Scientist: This site on PdeM, a ligase-associated DNA damage response endonuclease from Abyssibacter, mixes aromatic and aliphatic side chains with polar backbone and charged loops. How does an 88-residue minibinder cover the greasy parts while satisfying the polar ones?

The target sequence is: MNVVQVTPPEGLSLTLGGEKLWLLPERALWWPAQQAVVVADVHLGKDAVFRRQGLAIPKGGAGSDLARLTQLIRRHDAARLLVLGDWLHAAPRASEDWTPELLAWRDTHADLEFSWVVGNHDRRIETLAVQLNAHCLEEARSLNGLALCHEPPERLDRPSLCGHWHPVLRLQTGARTRQRLPAFWLAGHRLVLPAFGSLTGGHPIQGAPTDRTWVTDGTTVFEWPPSPRSKR

The starting binder is: LRDFDLDDDDDDDDLLDYDEFREFLADQFRRNFDTLRSLNSIAFFVKLMGVYAGSREARRMVRQILRETPKAKSVDEIKAYMRRLLSQ

Computed backbone of the complex, before any changes:
């Protein structure tokens, strides 16, 4: 019986290091060959840390980001979640509700292979990693010819997937008004993902003219700037 | 996200005029037709095209389309509207 040709995923495709990737509107990648959803910089618990500091931040940020991950996992029938560092924002406290939410979320995805590239912020996570049944990967671990990094490497000639920089594009929307959109940023063979986390700000891209960028508002991904007008 | 917006600030009138923007948008709409699958994606798309063109005339056409988007009962309805508008 032949496999039915499936509709392409939402978003735009990109080939990097011989691997087909989909840039998704939800600030994630779909990597079909690995059956993987790839995200960076989820920063779970960031709302709780802000509340510790007295900021009037509504509860539910972690649960919302976990629900977004569930949506991506189920939509693509993913077998794997790959996190490019900064999964947690800070070590959880017993008084904070987001750790039980995370563990409950993991139970609903018990068959999912969960791997994360461990950054400096994640060093005190061994107990939680065991509870999450997570595979912790070293920085720049190679998978199918792509280096999986939290911090973008300085070299541009090695195909790599990275986070950490939280790239955004500032777009001029009026004479004195600019707005910021999360962006995917390709420089050479280095693809930097936008931050996945809902409360995460960003840093404007200051790239070379040969770089490629894609923006998203959560509904669609577009390469920026648009291609020149085609011949009629 | 719906925090992306076009302002009514004064603009540089030396950019694309209405007919030039219409032709540009028609070309971009044709290229992206199959990826525009929701009312929100269409709204985002036309806003981006307005930002790229930058002119008062582009913002006017984008606002015209954006006024019709919430009235549409389907993606096909707004796409038909855009096809008619852009072919004039």
């Amino acid at each position: 019986m032949n496999v039915v040709q499936v509709t392409p995923p939402e978003g735009l495709s990109l080939t990097l290091g011989g691997e087909k990737l989909w840039l998704l509107p939800e600030r994630a990648l779909w990597w079909p060959a690995q059956q993987a959803v790839v995200v960076a910089d989820v920063h779970l618990g960031k709302d709780a840390v802000f509340r510790r500091q007295g900021l009037a931040i509504p509860k539910g940020g972690a649960g919302s980001d976990l629900a977004r991950l569930t949506q991506l996992i189920r939509r693509h029938d993913a077998a794997r979640l790959l996190v490019l560092g900064d999964w947690l924002h800070a070590a959880p406290r017993a008084s904070e509700d987001w750790t039980p939410e995370l563990l409950a979320w993991r139970d609903t995805h018990a068959d999912l292979e969960f791997s994360w590239v461990v950054g400096n912020h994640d060093r005190r996570i061994e107990t939680l990693a065991v509870q999450l049944n997570a595979h912790c990967l070293e920085e720049a671990r190679s998978l199918n010819g792509l280096a999986l990094c939290h911090e973008p490497p300085e070299r541009l000639d090695r195909p790599s997937l990275c986070g950490h920089w939280h790239p955004v594009l500032r777009l001029q929307t009026g004479a004195r008004t600019r707005q910021r959109l999360p962006a995917f940023w390709l420089a050479g063979h280095r693809l930097v993902l936008p931050a996945f986390g809902s409360l995460t700000g960003g840093h404007p891209i200051q790239g070379a003219p040969t770089d490629r960028t894609w923006v998203t508002d959560g509904t669609t991904v577009f390469e920026w700037p648009p291609s020149p007008r085609s011949k009629r | 996200l719906r925090d992306f917006d076009l302002d009514d600030d004064d603009d540089d009138d030396d950019l694309l005029d209405y007919d030039e923007f219409r032709e540009f948008l028609a070309d971009q709409f044709r290229r992206n037709f199959d990826t525009l699958r929701s009312l929100n994606s269409i709204a985002f798309f036309v806003k981006l095209m307005g930002v790229y063109a930058g002119s008062r005339e582009a913002r006017r056409m984008v606002r015209q389309i954006l006024r019709e988007t919430p009235k549409a009962k389907s993606v096909d309805e707004i796409k038909a509207y855009m096809r008619r508008l852009l072919s004039q």

Colleague: All structures and outcomes here are computed, not measured. At the start, the binder's second helix lays Phe44, Phe45, Leu48 and Tyr52 across a patch that includes target Val215, Phe222 and Trp224. Its first helix reaches the target loop around Pro226 and Arg229. Mutations are always in the binder, and each design is compared with its parent, the best design so far.

Scientist: Take F4K/D5S/E23Y/D27S. Phe4 and Asp5 graze target Thr173, Glu23 forms salt bridges with target Arg229 and Arg232, and Asp27 has no lasting contact. Is this a downgrade?

Colleague: Yes, a predicted downgrade, so the parent stays. The binder shifts, and none of the new residues holds a contact. Losing the salt bridges is a plausible cause, since tyrosine cannot balance arginine's charge, but that mutation is not isolated.

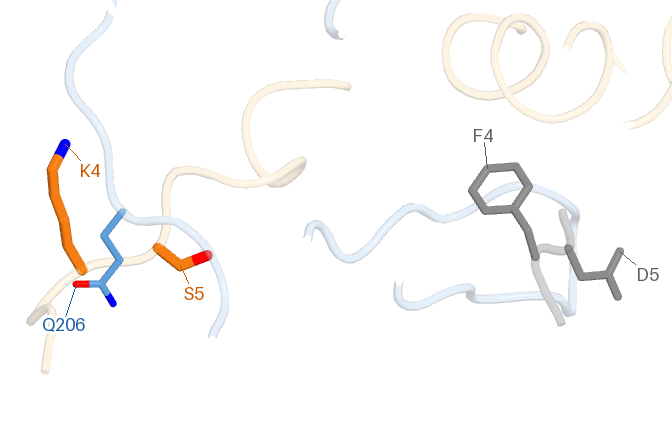
F4K and D5S near target Gln206, with the old binder laid onto the new pose, old side chains gray, new ones orange and target residues blue. Here and below, any dashes link polar atoms that lie close in one sampled model; a bond that most other predictions lack is treated as absent in the text.

Scientist: In F4M/D10N/N40Q, Phe4 brushes target Thr173, Asp10 has no regular partner, and Asn40 rests on target Thr219. Which way does binding move?

Colleague: Neither way appreciably, by prediction, and we keep the parent. The pose moves, Met4 and Asn10 stay unengaged, and Gln40 still meets target Thr219. The longer amide seems to do the same job.

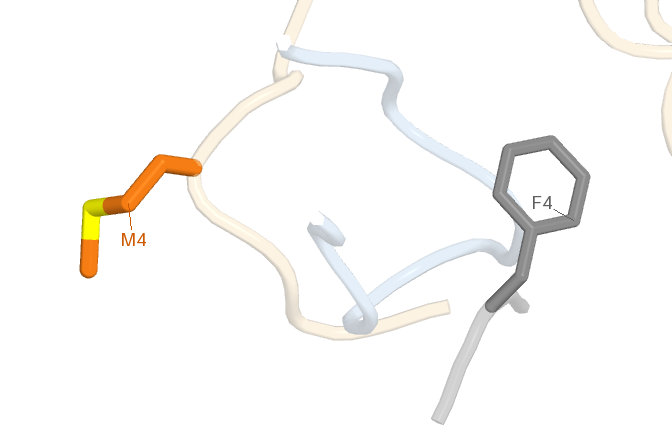
F4M, with the old binder laid onto the new pose and no target residue close enough to draw.

Scientist: Assess whether L1Y/L6F/F44M damages binding. Leu1 and Leu6 have no settled contacts, while Phe44 sits against target Leu181, Val215, Thr216, Asp217, Thr220 and Phe222.

Colleague: It does; predicted binding suffers badly, and the design is dropped. No reliable pose emerges. I suspect flexible methionine fills that space less well than a flat ring, though the loop mutations could contribute.

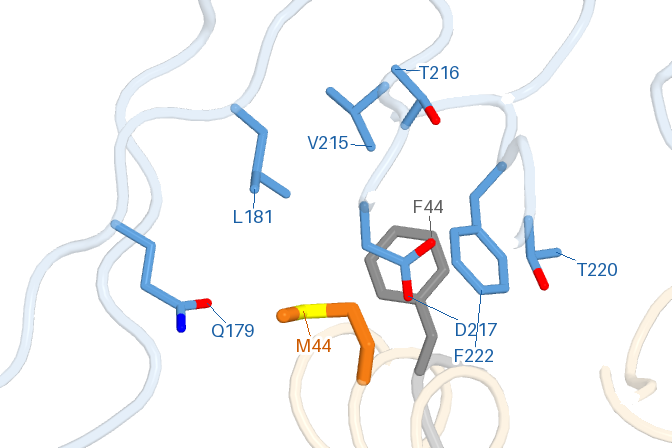
F44M with target Leu181, Val215, Asp217 and Phe222.

Scientist: What's the verdict on L16M/D27E/T35L/V75P? None of the original residues touches the target consistently.

Colleague: Favorable: modelled binding improves, and this becomes the parent. Leu35, in the first helix, lies against target Leu12 and Phe222, and Glu27 just reaches target Arg229. Met16 and Pro75 make no stable contact. In the binder's opening loop, Phe4 gains target Gln179 and Asp7 gains target Gly174. A longer side chain at 35 may cover more hydrophobic surface, but the credit belongs to the whole set.

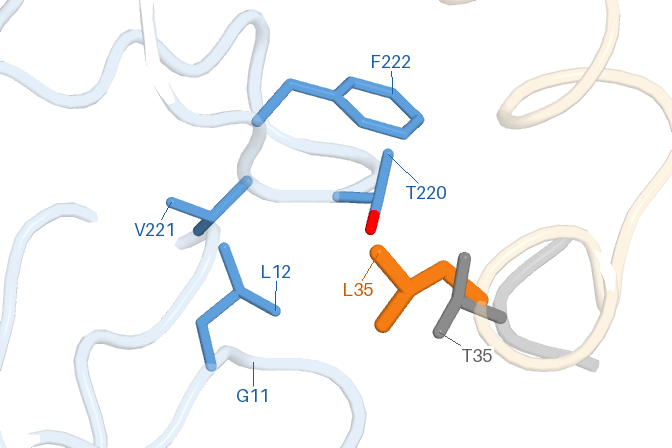
T35L with target Leu12, Val221 and Phe222.

Scientist: Consider D3S/R31S/F44M. Asp3 skims target Gln179, Arg31 hydrogen-bonds to the backbone of target Ser227, and Phe44 occupies the patch around target Val215. What's the binding verdict?

Colleague: Unfavorable: much weaker predicted binding, so the parent stands. Both serines are disengaged. Met44 keeps target Leu181, Asp217 and Phe222 but loses Val215, Thr216 and Thr220. The binder shifts, and although Ser41 gains a hydrogen bond to target Thr220, Phe4 and Asp7 release target Thr173. Both designs carrying F44M fare badly, which suggests the ring matters without proving it.

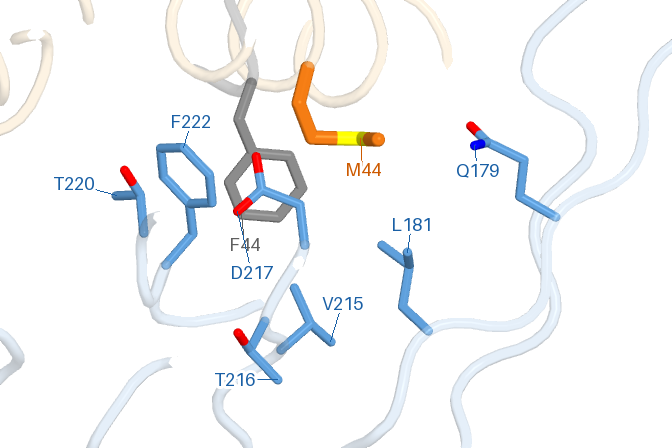
F44M among target Leu181, Val215, Thr216, Thr220 and Phe222.

Scientist: Does L1M/L36M/S41A/I78M cost us anything? Leu36, between the first two helices, contacts target Phe222, and Ser41 contacts target Thr220. Leu1 and Ile78 lack steady partners.

Colleague: Yes, a great deal of predicted binding, and we discard it. The binder cannot be placed with confidence. L36M and S41A are the natural suspects, since they remove a branched shape and a hydroxyl from the interface.

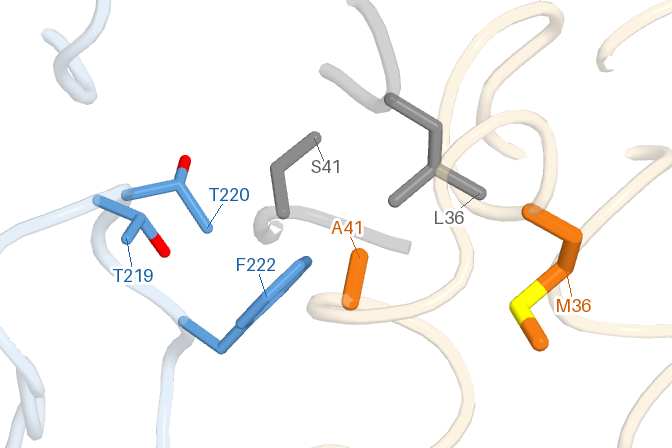
S41A and L36M laid onto the parent's pose, with target Thr219, Thr220 and Phe222.

Scientist: With L36K/N40Q/F45L, we replace Leu36 and Phe45, both against target Phe222, and Asn40, against target Thr219. Should that count as a downgrade?

Colleague: Yes, a severe one in the predictions, with no trustworthy pose. The parent remains. N40Q is tolerated in an earlier combination, so the likelier trouble is putting a charge beside target Phe222 while removing an aromatic neighbor.

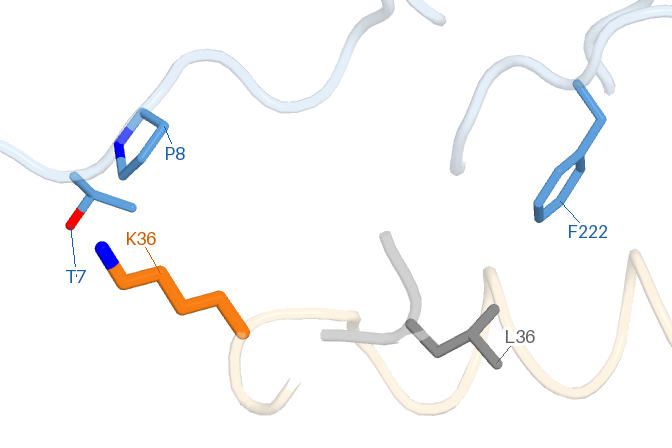
L36K laid onto the parent's pose, with target Thr7, Pro8 and Phe222.

Scientist: For D10V/D13E/R30E, what is the direction of any change? Asp10 touches target Ala175, whereas Asp13 and Arg30 have no persistent contact.

Colleague: Downward: computed binding deteriorates, and the mutations are left behind. In a shifted pose, Val10 only grazes target Trp224, and neither glutamate engages. Binder Asp3 picks up target His166 and Val168, but Phe4 loses target Thr173 and Gln179, and Asp7 loses its backbone bond to target Thr173. The opening loop may be trading its grip for a poorer one.

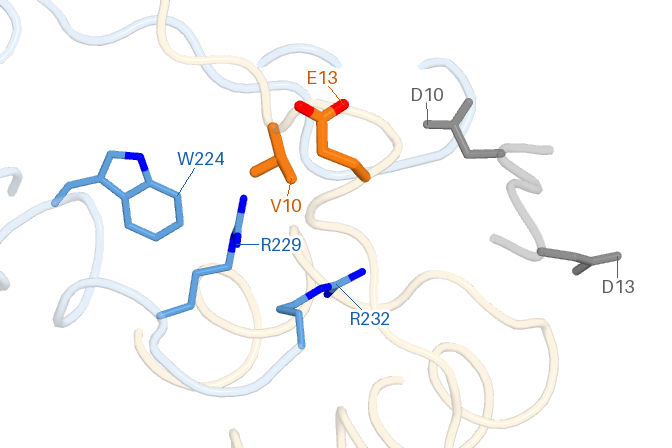
D10V and D13E with target Trp224, Arg229 and Arg232, the old binder laid onto the new pose.

Scientist: Assess whether F4H/Q28F/N32Q/N40D harms binding. Phe4 lies on target Leu171, Thr173, Gln179 and Leu181, and Gln28 hydrogen-bonds to target Ser227's backbone. Asn32 meets target Phe222, and Asn40 target Thr219.

Colleague: It does; expected binding falls sharply, and the parent stays. Without a dependable pose, the cause is uncertain. Phenylalanine cannot supply Gln28's side-chain hydrogen bond, and histidine is more polar than Phe4, so either could contribute.

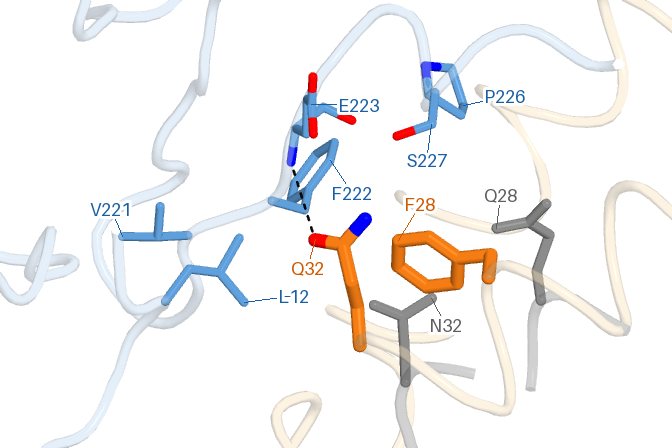
N32Q and Q28F with target Phe222, Pro226 and Ser227.

Scientist: What's the verdict on E23D/L36E/Y52W? In this parent Glu23 has no lasting contact, Leu36 leans on target Phe222, and Tyr52 covers target Trp224, Pro225 and Pro226.

Colleague: Unfavorable, with far weaker predicted binding, so it is set aside. No clear placement emerges. A carboxylate at 36 would be costly to bury against an aromatic ring, and tryptophan may crowd position 52, but these effects cannot be separated.

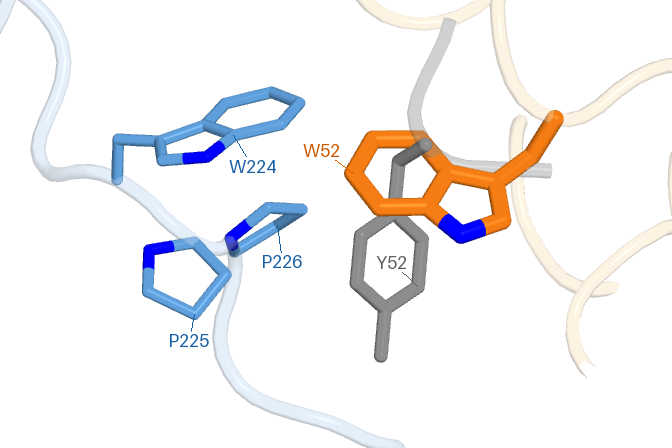
Y52W laid onto the parent's pose, with target Trp224, Pro225 and Pro226.

Scientist: And the binding verdict on D10A/L36M/S41A? The old residues touch target Ala175, Phe222 and Thr220, respectively.

Colleague: Unfavorable: modelled binding is much weaker, and we retain the parent. Ala10 disengages, Met36 hardly reaches target Phe222, and Ala41 keeps target Thr220. As the binder shifts, Met16 gains target Arg229 and Arg31 a hydrogen bond to target Ser227, but Phe4 and Asp7 leave target Thr173. Methionine may fit less snugly than leucine, though L36M always comes with S41A here.

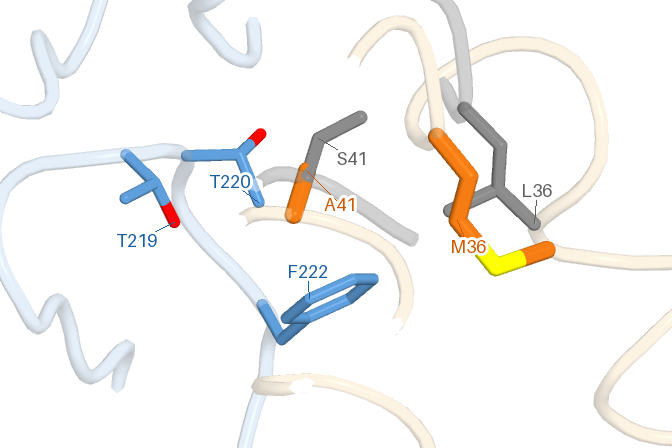
S41A and L36M with target Thr219, Thr220 and Phe222.

Scientist: Does L35R/K47F/Y52V cost us anything? Leu35 contacts target Leu12 and Phe222, Lys47 has no fixed partner, and Tyr52 spans target Trp224 to Pro226.

Colleague: No, it gains predicted binding and becomes the parent. Arg35 keeps leucine's contacts and adds a hydrogen bond to target Val221's backbone. Phe47, in the second helix, reaches target Thr173 and Gln179, while Val52 retains only target Trp224. Binder Arg37 gains target Pro9. The opening loop rearranges: Phe4 moves from target Thr173 and Gln179 to Asp217, Leu6 takes up target Thr173, and Asp7 loses a hydrogen bond to target Thr177.

Arginine's hydrocarbon stem probably stands in for leucine while its tip bonds, and Phe47 may widen the interface. Whether Val52 helps or is merely tolerated is unresolved.

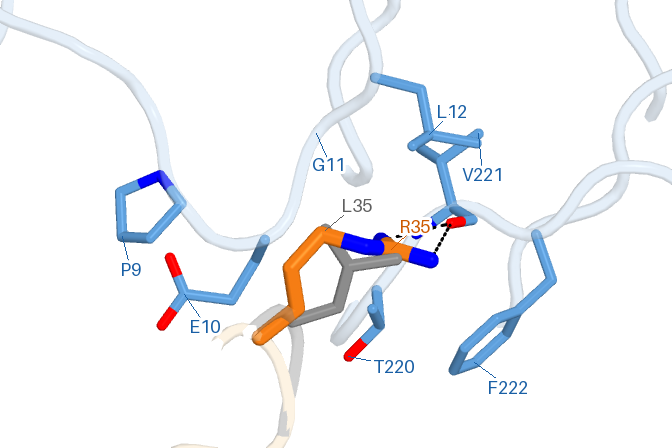
L35R with target Leu12, Val221 and Phe222.

Scientist: Is F4L/D7Y/R31S/F44K a downgrade? Phe4 touches target Asp217, and Asp7 hydrogen-bonds to the target backbone at Thr173 and Ala175. Arg31 does so at target Ser227 and Arg229, and Phe44 fills the patch around target Leu181 and Val215.

Colleague: Yes, a large predicted downgrade, and the parent holds. There is no credible pose to inspect. Burying lysine in Phe44's largely hydrophobic seat is probably costly, and serine is likely too short to replace Arg31.

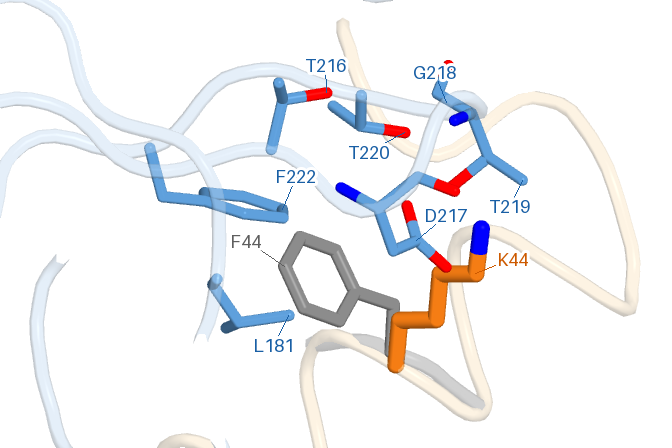
F44K laid onto the parent's pose, with target Leu181, Asp217 and Phe222.

Scientist: Which direction does D10S/F24K/R31K/M49V take us? Asp10 bonds to the target backbone at Gly174 and Ala175, and Arg31 at target Ser227 and Arg229. Phe24 rests on target Pro226 and Pro228, and Met49 on target Pro226.

Colleague: Steeply downward in computed binding, so nothing carries forward. The binder's position is unresolved. Lys24 and the shorter Val49 may cover the prolines poorly, and lysine lacks arginine's planar array of hydrogen-bond donors, but no single mutation can be blamed.

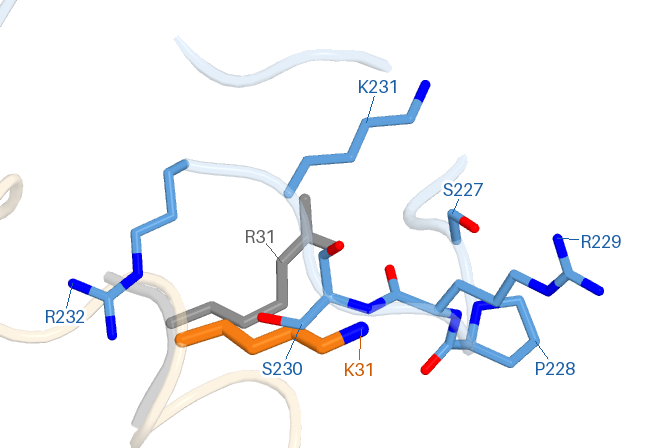
R31K laid onto the parent's pose, with target Ser227, Arg229 and Ser230.

Scientist: Assess whether F4L/F24L/R35M/L48I damages binding. Phe4 meets target Asp217, and Phe24 target Pro226 and Pro228. Arg35 engages target Leu12, Val221 and Phe222, while Leu48 nestles among target Val215, Phe222 and Trp224.

Colleague: It does; predicted binding suffers greatly, and the parent stays. No convincing pose is found. Methionine cannot donate arginine's hydrogen bond, Leu24 offers the prolines no ring, and isoleucine branches closer to the helix backbone than leucine. Any of these might matter.

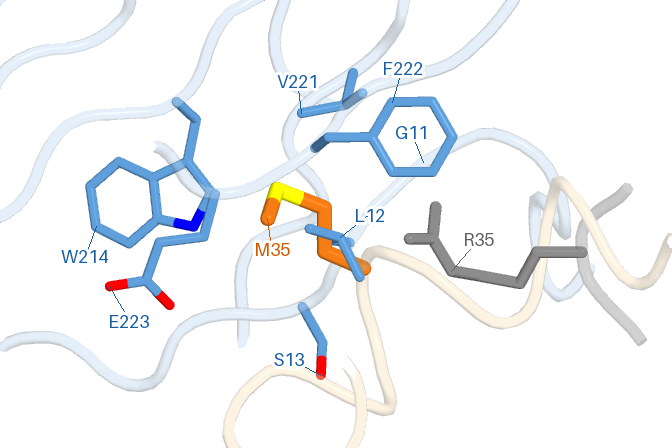
R35M laid onto the parent's pose, with target Leu12, Val221 and Phe222.

Scientist: Which design comes out best overall?

Colleague: The one that accumulates L16M/D27E/T35R/K47F/Y52V/V75P. It is predicted to bind far better than the start, with a confidently modelled interface.

Its sequence is: LRDFDLDDDDDDDDLMDYDEFREFLAEQFRRNFDRLRSLNSIAFFVFLMGVVAGSREARRMVRQILRETPKAKSPDEIKAYMRRLLSQ

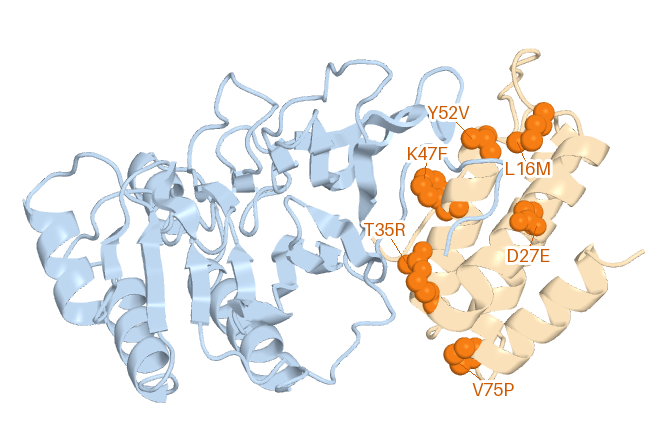
The whole final complex, with the target pale blue, the binder pale orange and side chains that differ from the start as orange spheres.

Scientist: What does this target want from a binder?

Colleague: The predictions favor a hydrophobic center with a hydrogen-bonding rim, although the mutations come in groups, so individual roles are inferred. At the center, they favor aromatic Phe44 against target Leu181 and Val215, with binder Leu36, Phe45 and Leu48 around target Phe222. Binder Phe24 covers the target's prolines, Phe47 extends toward target Thr173 and Gln179, and a small hydrophobic residue suffices at 52.

At the rim, they favor partners for the target's backbone: binder Asp7 and Asp10 along target Thr173 to Ala175, binder Gln28 and Arg31 at target Ser227, and a long side chain at 35 that both packs and donates a hydrogen bond. They argue against charges at binder positions 24, 36 and 44, against stripping those backbone bonds, and against assuming that methionine can replace a well-fitted ring or branched side chain.